# Design review: a minibinder against a Streptomyces DUF5133 protein

The starting design is a helical minibinder of 80 residues that rests mainly its third and fourth helices against a DUF5133 domain-containing protein from Streptomyces.

Target sequence: MVMAHPSLLRELVERCETLQRRLASDADAETERRLEDATYTLCVLTGTHQLDTALYAARRQLADAMTRQQPLRH

Starting design: SEEEIEATIDRIVGLLLKMVYQGEEPEDLRKVKEAFERLERLVGDEGVKDALIRIMAKLRKKAPKEVARKAFQIIKLIMQ

Co-folded model of the target and the binder:
């Protein structure tokens, strides 16, 4: 049941990208609706307002999560 | 069944909205946690992510984005 936020962000990024590719090859109302729903969810999760910004923020948050696991600096 | 899944999603949405607008009561937190457990039994672990997207889509139709964000914070708390 429980899912970590980075796992959910990763799933949503992949889903948005997959749906974008499907729409590019096949204009389908159901695929468009699914992309809209996934986009909204990702925007809420990332605190953004549109897909391009949401994807950038999600990828940055995922990269930051990885960086926190390697704290060696000065 | 799909009818049970939809009813469970609607229950979660209603509880989340109540909690955001009217405050988080321990009974409401217990109820929404139980509803998510039921949802997981109905859809399986892999299906929970799809169901979450459905929950957020319903919140989009029913409330401003700021409310949906607060509802998601509650979800994060109980899904832990």
């Amino acid at each position: 049941m429980v899912m970590a936020h980075p796992s959910l962000l990763r799933e949503l990024v992949e889903r948005c990208e997959t749906l974008q590719r499907r729409l590019a090859s096949d204009a389908d109302a159901e695929t468009e609706r699914r992309l809209e729903d996934a986009t909204y969810t990702l925007c809420v999760l990332t605190g953004t307002h549109q897909l391009d910004t949401a994807l950038y923020a999600a990828r940055r948050q995922l990269a930051d999560a990885m960086t926190r696991q390697q704290p060696l600096r000065h | 069944s799909e009818e049970e899944i939809e009813a469970t999603i609607d229950r979660i949405v209603g509880l989340l909205l109540k909690m955001v607008y009217q405050g988080e009561e321990p009974e409401d937190l217990r109820k929404v946690k139980e509803a998510f457990e039921r949802l997981e039994r109905l859809v399986g672990d892999e299906g929970v992510k799809d169901a979450l997207i459905r929950i957020m889509a319903k919140l989009r139709k029913k409330a401003p984005k700021e409310v949906a964000r607060k509802a998601f914070q509650i979800i994060k708390l109980i899904m832990q």

Binder helix 3 spans the target's helices, from Leu8, Leu12 and Arg15 to Asp37, Tyr40, Thr41 and Val44. On helix 4, binder Lys65 lies against target Tyr40, Cys43 and Val44, while binder Phe72 meets target His5, Leu8 and Leu45.

Structures and outcomes are computed, not measured, with each effect drawn from a comparison of predicted interfaces. Every variant is built on and judged against the baseline, the best design so far.

## The middle of helix 3

Ile53Ala ranks far worse than the starting design. The isoleucine reaches target Leu12, Arg15, Asp37 and Thr41, and with alanine the binder has no reliable predicted placement. A methyl group is probably too small to bridge these two helical stretches of the target.

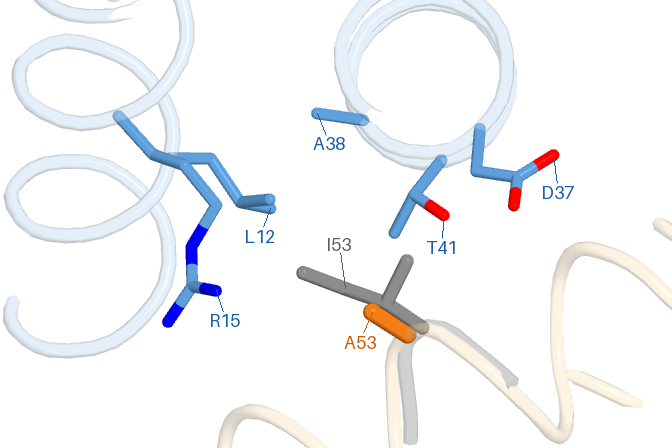
Ile53Ala laid onto the baseline pose near target Leu12, Arg15, Asp37 and Thr41, with the old side chain gray, the new one orange and target residues blue. Only one of the repeated predictions is pictured each time, with dashes for its possible hydrogen bonds; some don't hold up in repeat predictions, and the text doesn't count them.

With Asp50Asn, the modelled interaction gets weaker. A salt bridge to target Arg15 becomes a hydrogen bond from the neutral amide. Elsewhere, contacts with target Met1, Met3 and Cys43 drop away, while binder Phe72 picks up target Val44, so the missing charge may not be the whole cause.

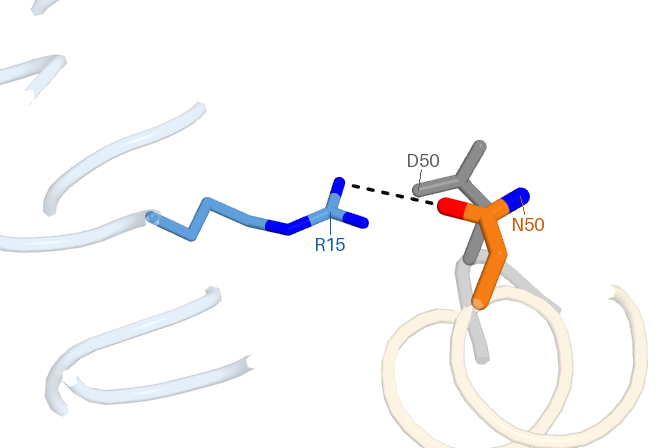
Asp50Asn beside target Arg15.

Leu52Ala is expected to be a much weaker binder. The leucine rests against target Leu8, and shortening it leaves the complex without a dependable pose. The likely cost is hydrophobic packing, against the target and perhaps within the binder too.

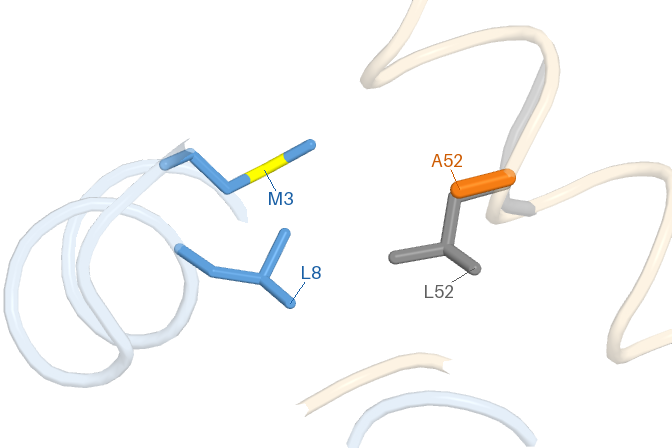
Leu52Ala laid onto the baseline pose, with target Met3 and Leu8.

## Helix 4 at target Leu8 and Leu45

Phe72Trp ranks better and becomes the baseline. Tryptophan keeps the phenylalanine's contacts with target His5, Leu8 and Leu45 and extends to Val44. The larger ring system plausibly covers this mostly nonpolar patch more fully, outweighing the lost contact between binder Met79 and target Val2.

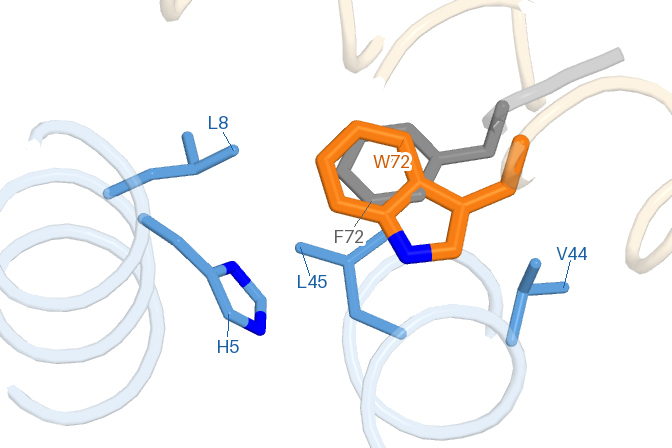
Phe72Trp among target His5, Leu8, Val44 and Leu45.

## Helix 3 along target Asp37, Tyr40 and Leu8

Ala57Gly makes the modelled interaction much weaker. Alanine touches target Asp37, whereas glycine holds no consistent contact, and binder Ile53 loses target Arg15, Asp37 and Thr41. Glycine may loosen the helix and shift its seating. New contacts, including a salt bridge from binder Arg60 to target Asp37, do not compensate.

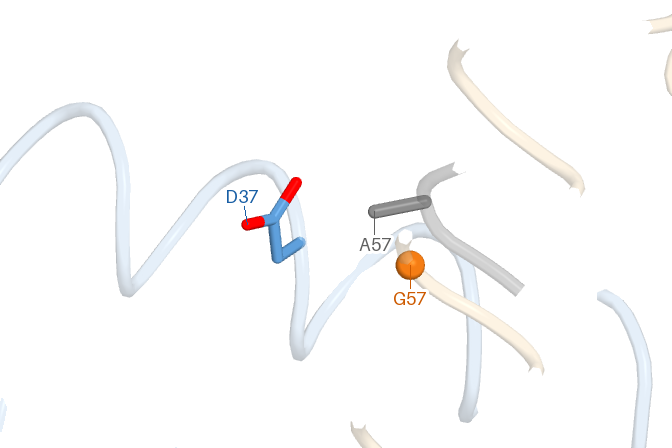
Ala57Gly next to target Asp37.

Arg60Trp ranks far below the baseline. The arginine lies against target Tyr40, and after the replacement no trustworthy pose emerges. Tryptophan can stack with tyrosine in principle, but its rigid bulk may not fit where a flexible chain does.

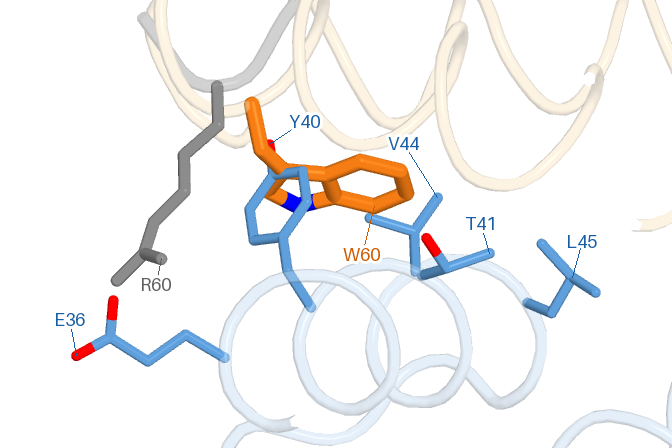
Arg60Trp laid onto the baseline pose, with target Glu36, Tyr40, Thr41, Val44 and Leu45.

Arg60Val is predicted to bind much more weakly, and its position on the target is uncertain. Valine is short, branched and less suited to a helix, and it probably cannot reproduce arginine's reach along target Tyr40.

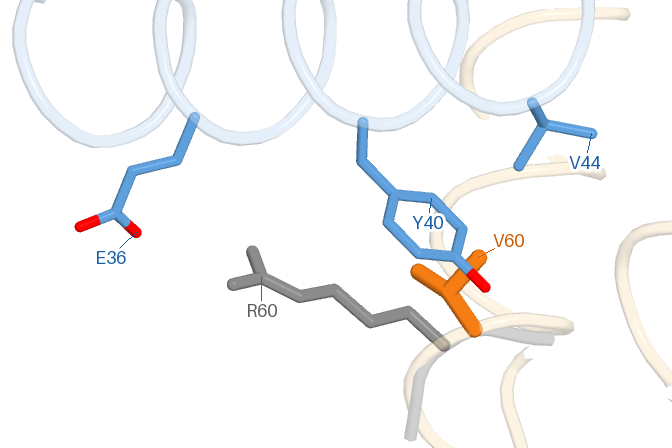
Arg60Val laid onto the baseline pose, with target Glu36, Tyr40 and Val44.

Leu52Pro ranks worse. Proline still touches target Leu8, but binder Lys49 loses both that leucine and its hydrogen bond to target Ser7, suggesting that proline distorts the preceding helical turn. A new hydrogen bond from binder Arg69 to the backbone of target Thr48 does not make up the difference.

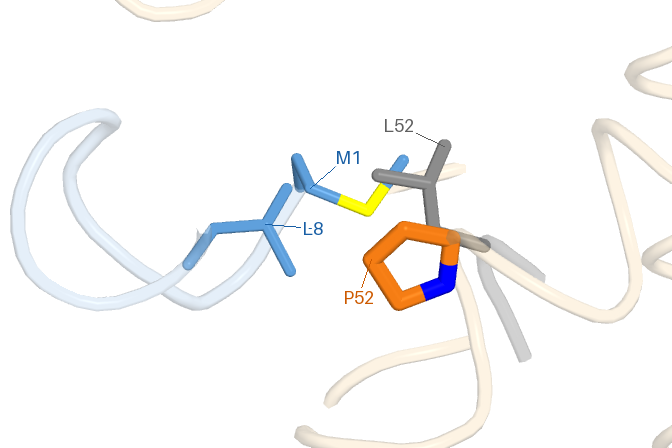
Leu52Pro with target Met1 and Leu8.

## The contact face of helix 4

Met79Ser leaves the modelled interaction about the same and is not carried forward. Methionine only grazes target Met1 and Val2, and serine is similarly marginal at Met1 and Met3, so this edge position seems to contribute little. Added contacts from binder Ala68 and Arg69 bring no clear benefit.

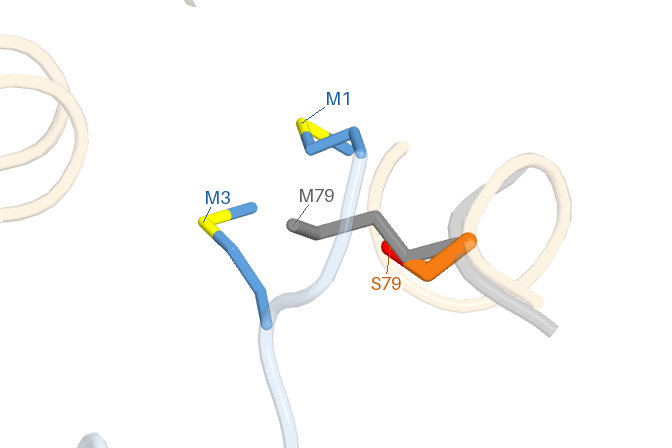
Met79Ser near target Met1 and Met3.

With Ala68Arg, the design is expected to be a far weaker binder. Alanine sits against target Tyr40. Arginine hydrogen-bonds to that tyrosine, but binder Lys65 loses target Cys43, Val44 and the Thr48 backbone. The long side chain appears to crowd its neighbour out of place.

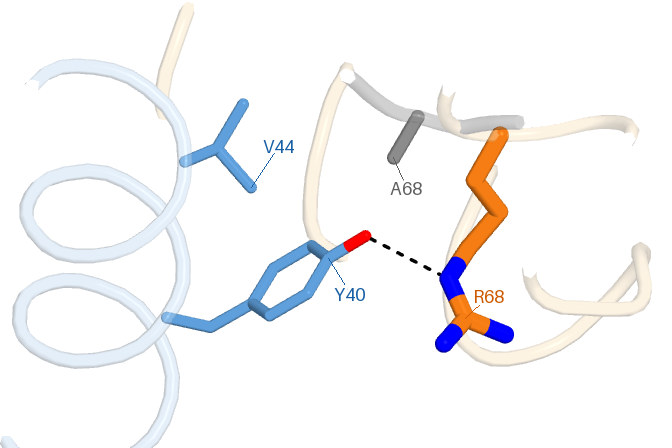
Ala68Arg beside target Tyr40 and Val44.

Trp72Gln sharply weakens the modelled interaction. The ring that covers target His5, Leu8, Val44 and Leu45 is gone, and the binder cannot be placed with confidence. A polar amide is presumably a poor match for so much hydrophobic surface.

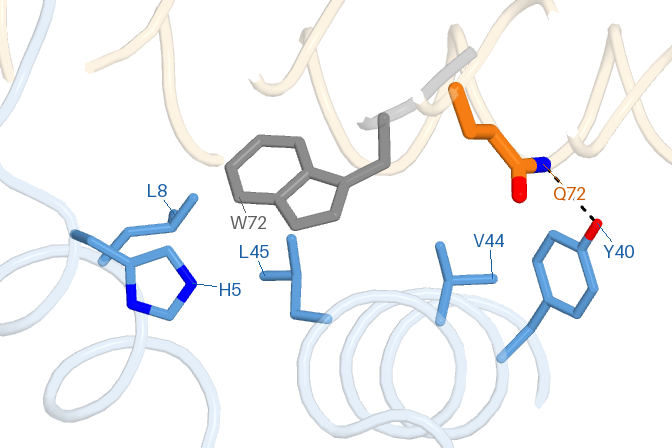
Trp72Gln with target His5, Leu8, Tyr40, Val44 and Leu45.

## Target Arg15 and the Leu8 patch

Asp50Asn, now made on the baseline carrying Trp72, ranks about level and is not kept. The salt bridge to target Arg15 again becomes a hydrogen bond, but this time no other contacts are lost. The charge itself therefore looks dispensable in this setting.

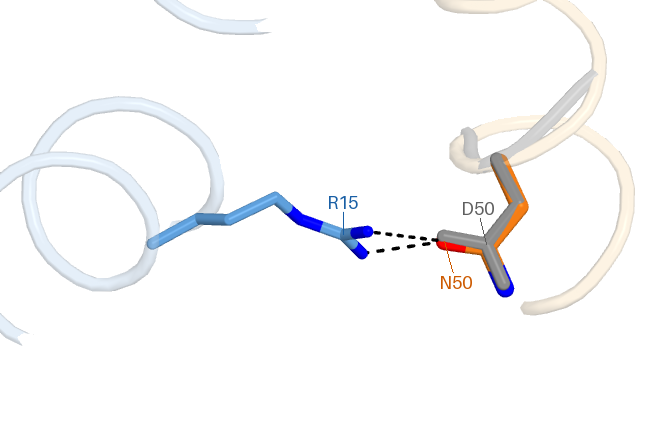
Asp50Asn and target Arg15.

Trp72Val ranks worse than the baseline. Valine retains target Val44 and Leu45 but falls short of His5 and Leu8, and binder Lys65 loses target Cys43. The penalty is milder than with glutamine, suggesting that nonpolar character preserves part of the fit while a broad ring is needed to span the patch.

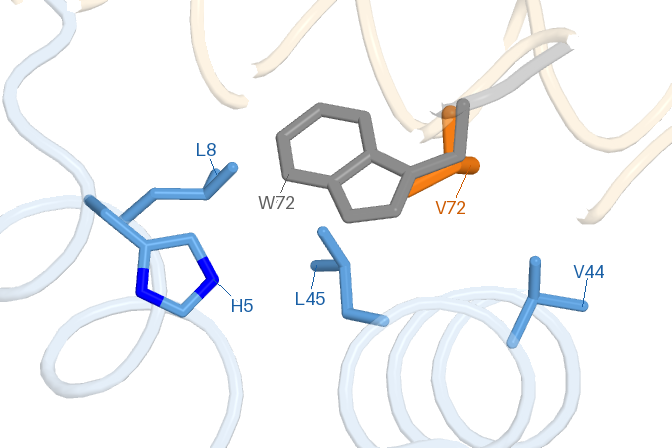
Trp72Val among target His5, Leu8, Val44 and Leu45.

## Around target Tyr40

Pro64Ser makes no appreciable difference to the ranking, so the baseline stays. The proline, in the loop before binder helix 4, has no lasting contact with the target, and serine merely brushes target Tyr40. Neither seems to do much at the interface.

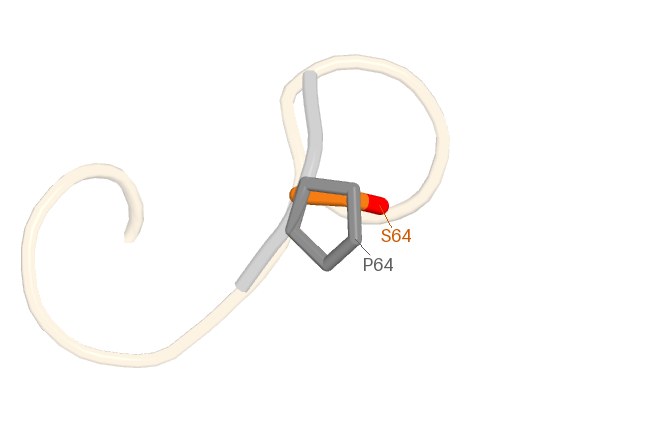
Pro64Ser, with no target residue close enough to be drawn.

For Arg60Ala, the modelled interaction is far weaker. Trimming away the chain that lies along target Tyr40 leaves no convincing pose. Because alanine suits helices and is unlikely to clash, the result points to the loss of something arginine itself supplies.

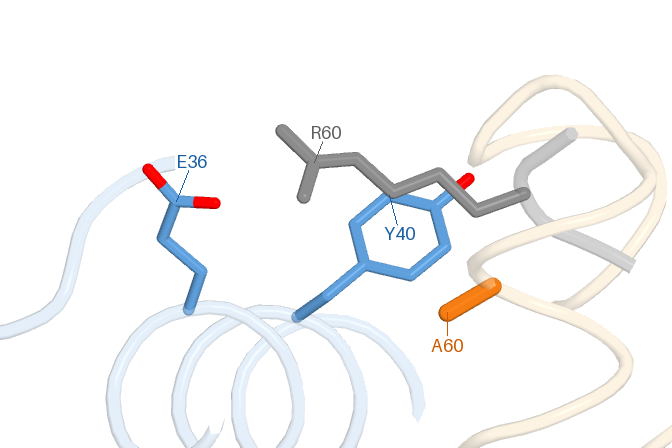
Arg60Ala near target Glu36 and Tyr40.

Arg60His ranks much worse, again without a reliable placement. Histidine offers target Tyr40 a ring, but it is shorter than arginine and mostly uncharged. Taken with tryptophan, valine and alanine, this suggests a need for flexible length, positive charge or both, which these variants cannot separate.

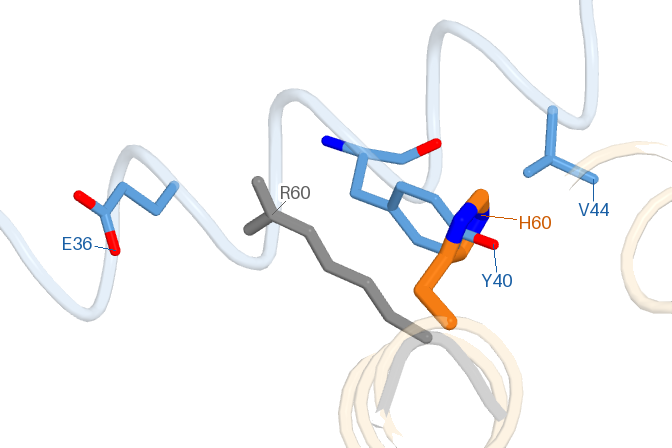
Arg60His laid onto the baseline pose, with target Glu36, Tyr40 and Val44.

Lys65Phe is expected to be a stronger binder and is carried forward. At the start of helix 4, phenylalanine keeps the lysine's contacts with target Tyr40, Cys43 and Val44, gives up the hydrogen bond to the Thr48 backbone, and reaches Gly47 and His49 in the target's loop. Binder Ala68 also gains target Val44. Broader packing by the ring probably outweighs the lost bond.

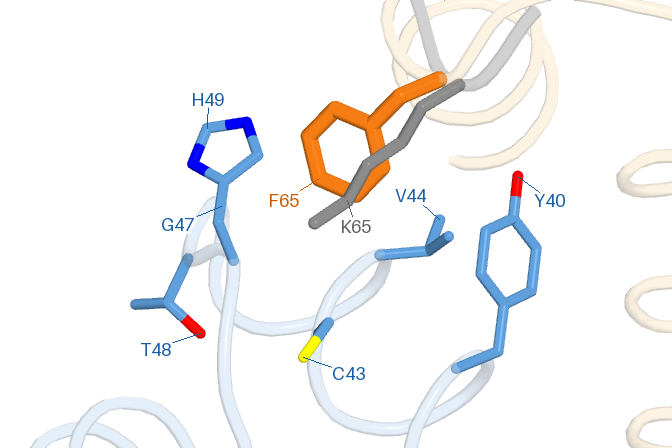
Lys65Phe with target Tyr40, Cys43, Val44, Gly47, Thr48 and His49.

## The interface as a whole

The best design carries Phe72Trp and Lys65Phe. It ranks far better than the start, and its interface is predicted with confidence.

Final design: SEEEIEATIDRIVGLLLKMVYQGEEPEDLRKVKEAFERLERLVGDEGVKDALIRIMAKLRKKAPFEVARKAWQIIKLIMQ

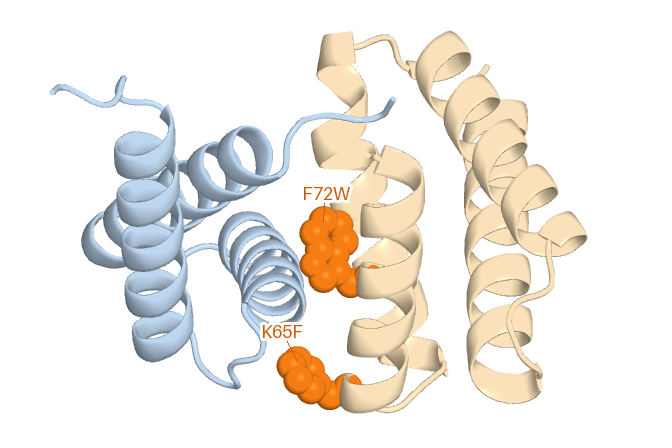
The whole final complex, with the target pale blue, the binder pale orange and the side chains that differ from the start as orange spheres.

On binder helix 4, the predictions favor broad aromatic side chains: tryptophan at 72 across target His5, Leu8, Val44 and Leu45, and phenylalanine at 65 between target Tyr40 and His49. Between them, a small alanine suits position 68. Binder Arg69 hydrogen-bonds to the backbone of target Val44 and Leu45, though no variant tests it.

On binder helix 3, they favor substantial aliphatic side chains at Leu52 and Ile53, alanine at 57, and arginine at 60 against target Tyr40. Binder Lys49 and Met56 also line the interface but are untested. Position 50 accepts aspartate or, with Trp72 present, asparagine opposite target Arg15, and the peripheral positions 64 and 79 tolerate serine.

The predictions argue against shrinking the hydrophobic anchors, putting glycine or proline into the contact face of helix 3, replacing Arg60, crowding position 68, or presenting a polar amide to the nonpolar patch beneath position 72.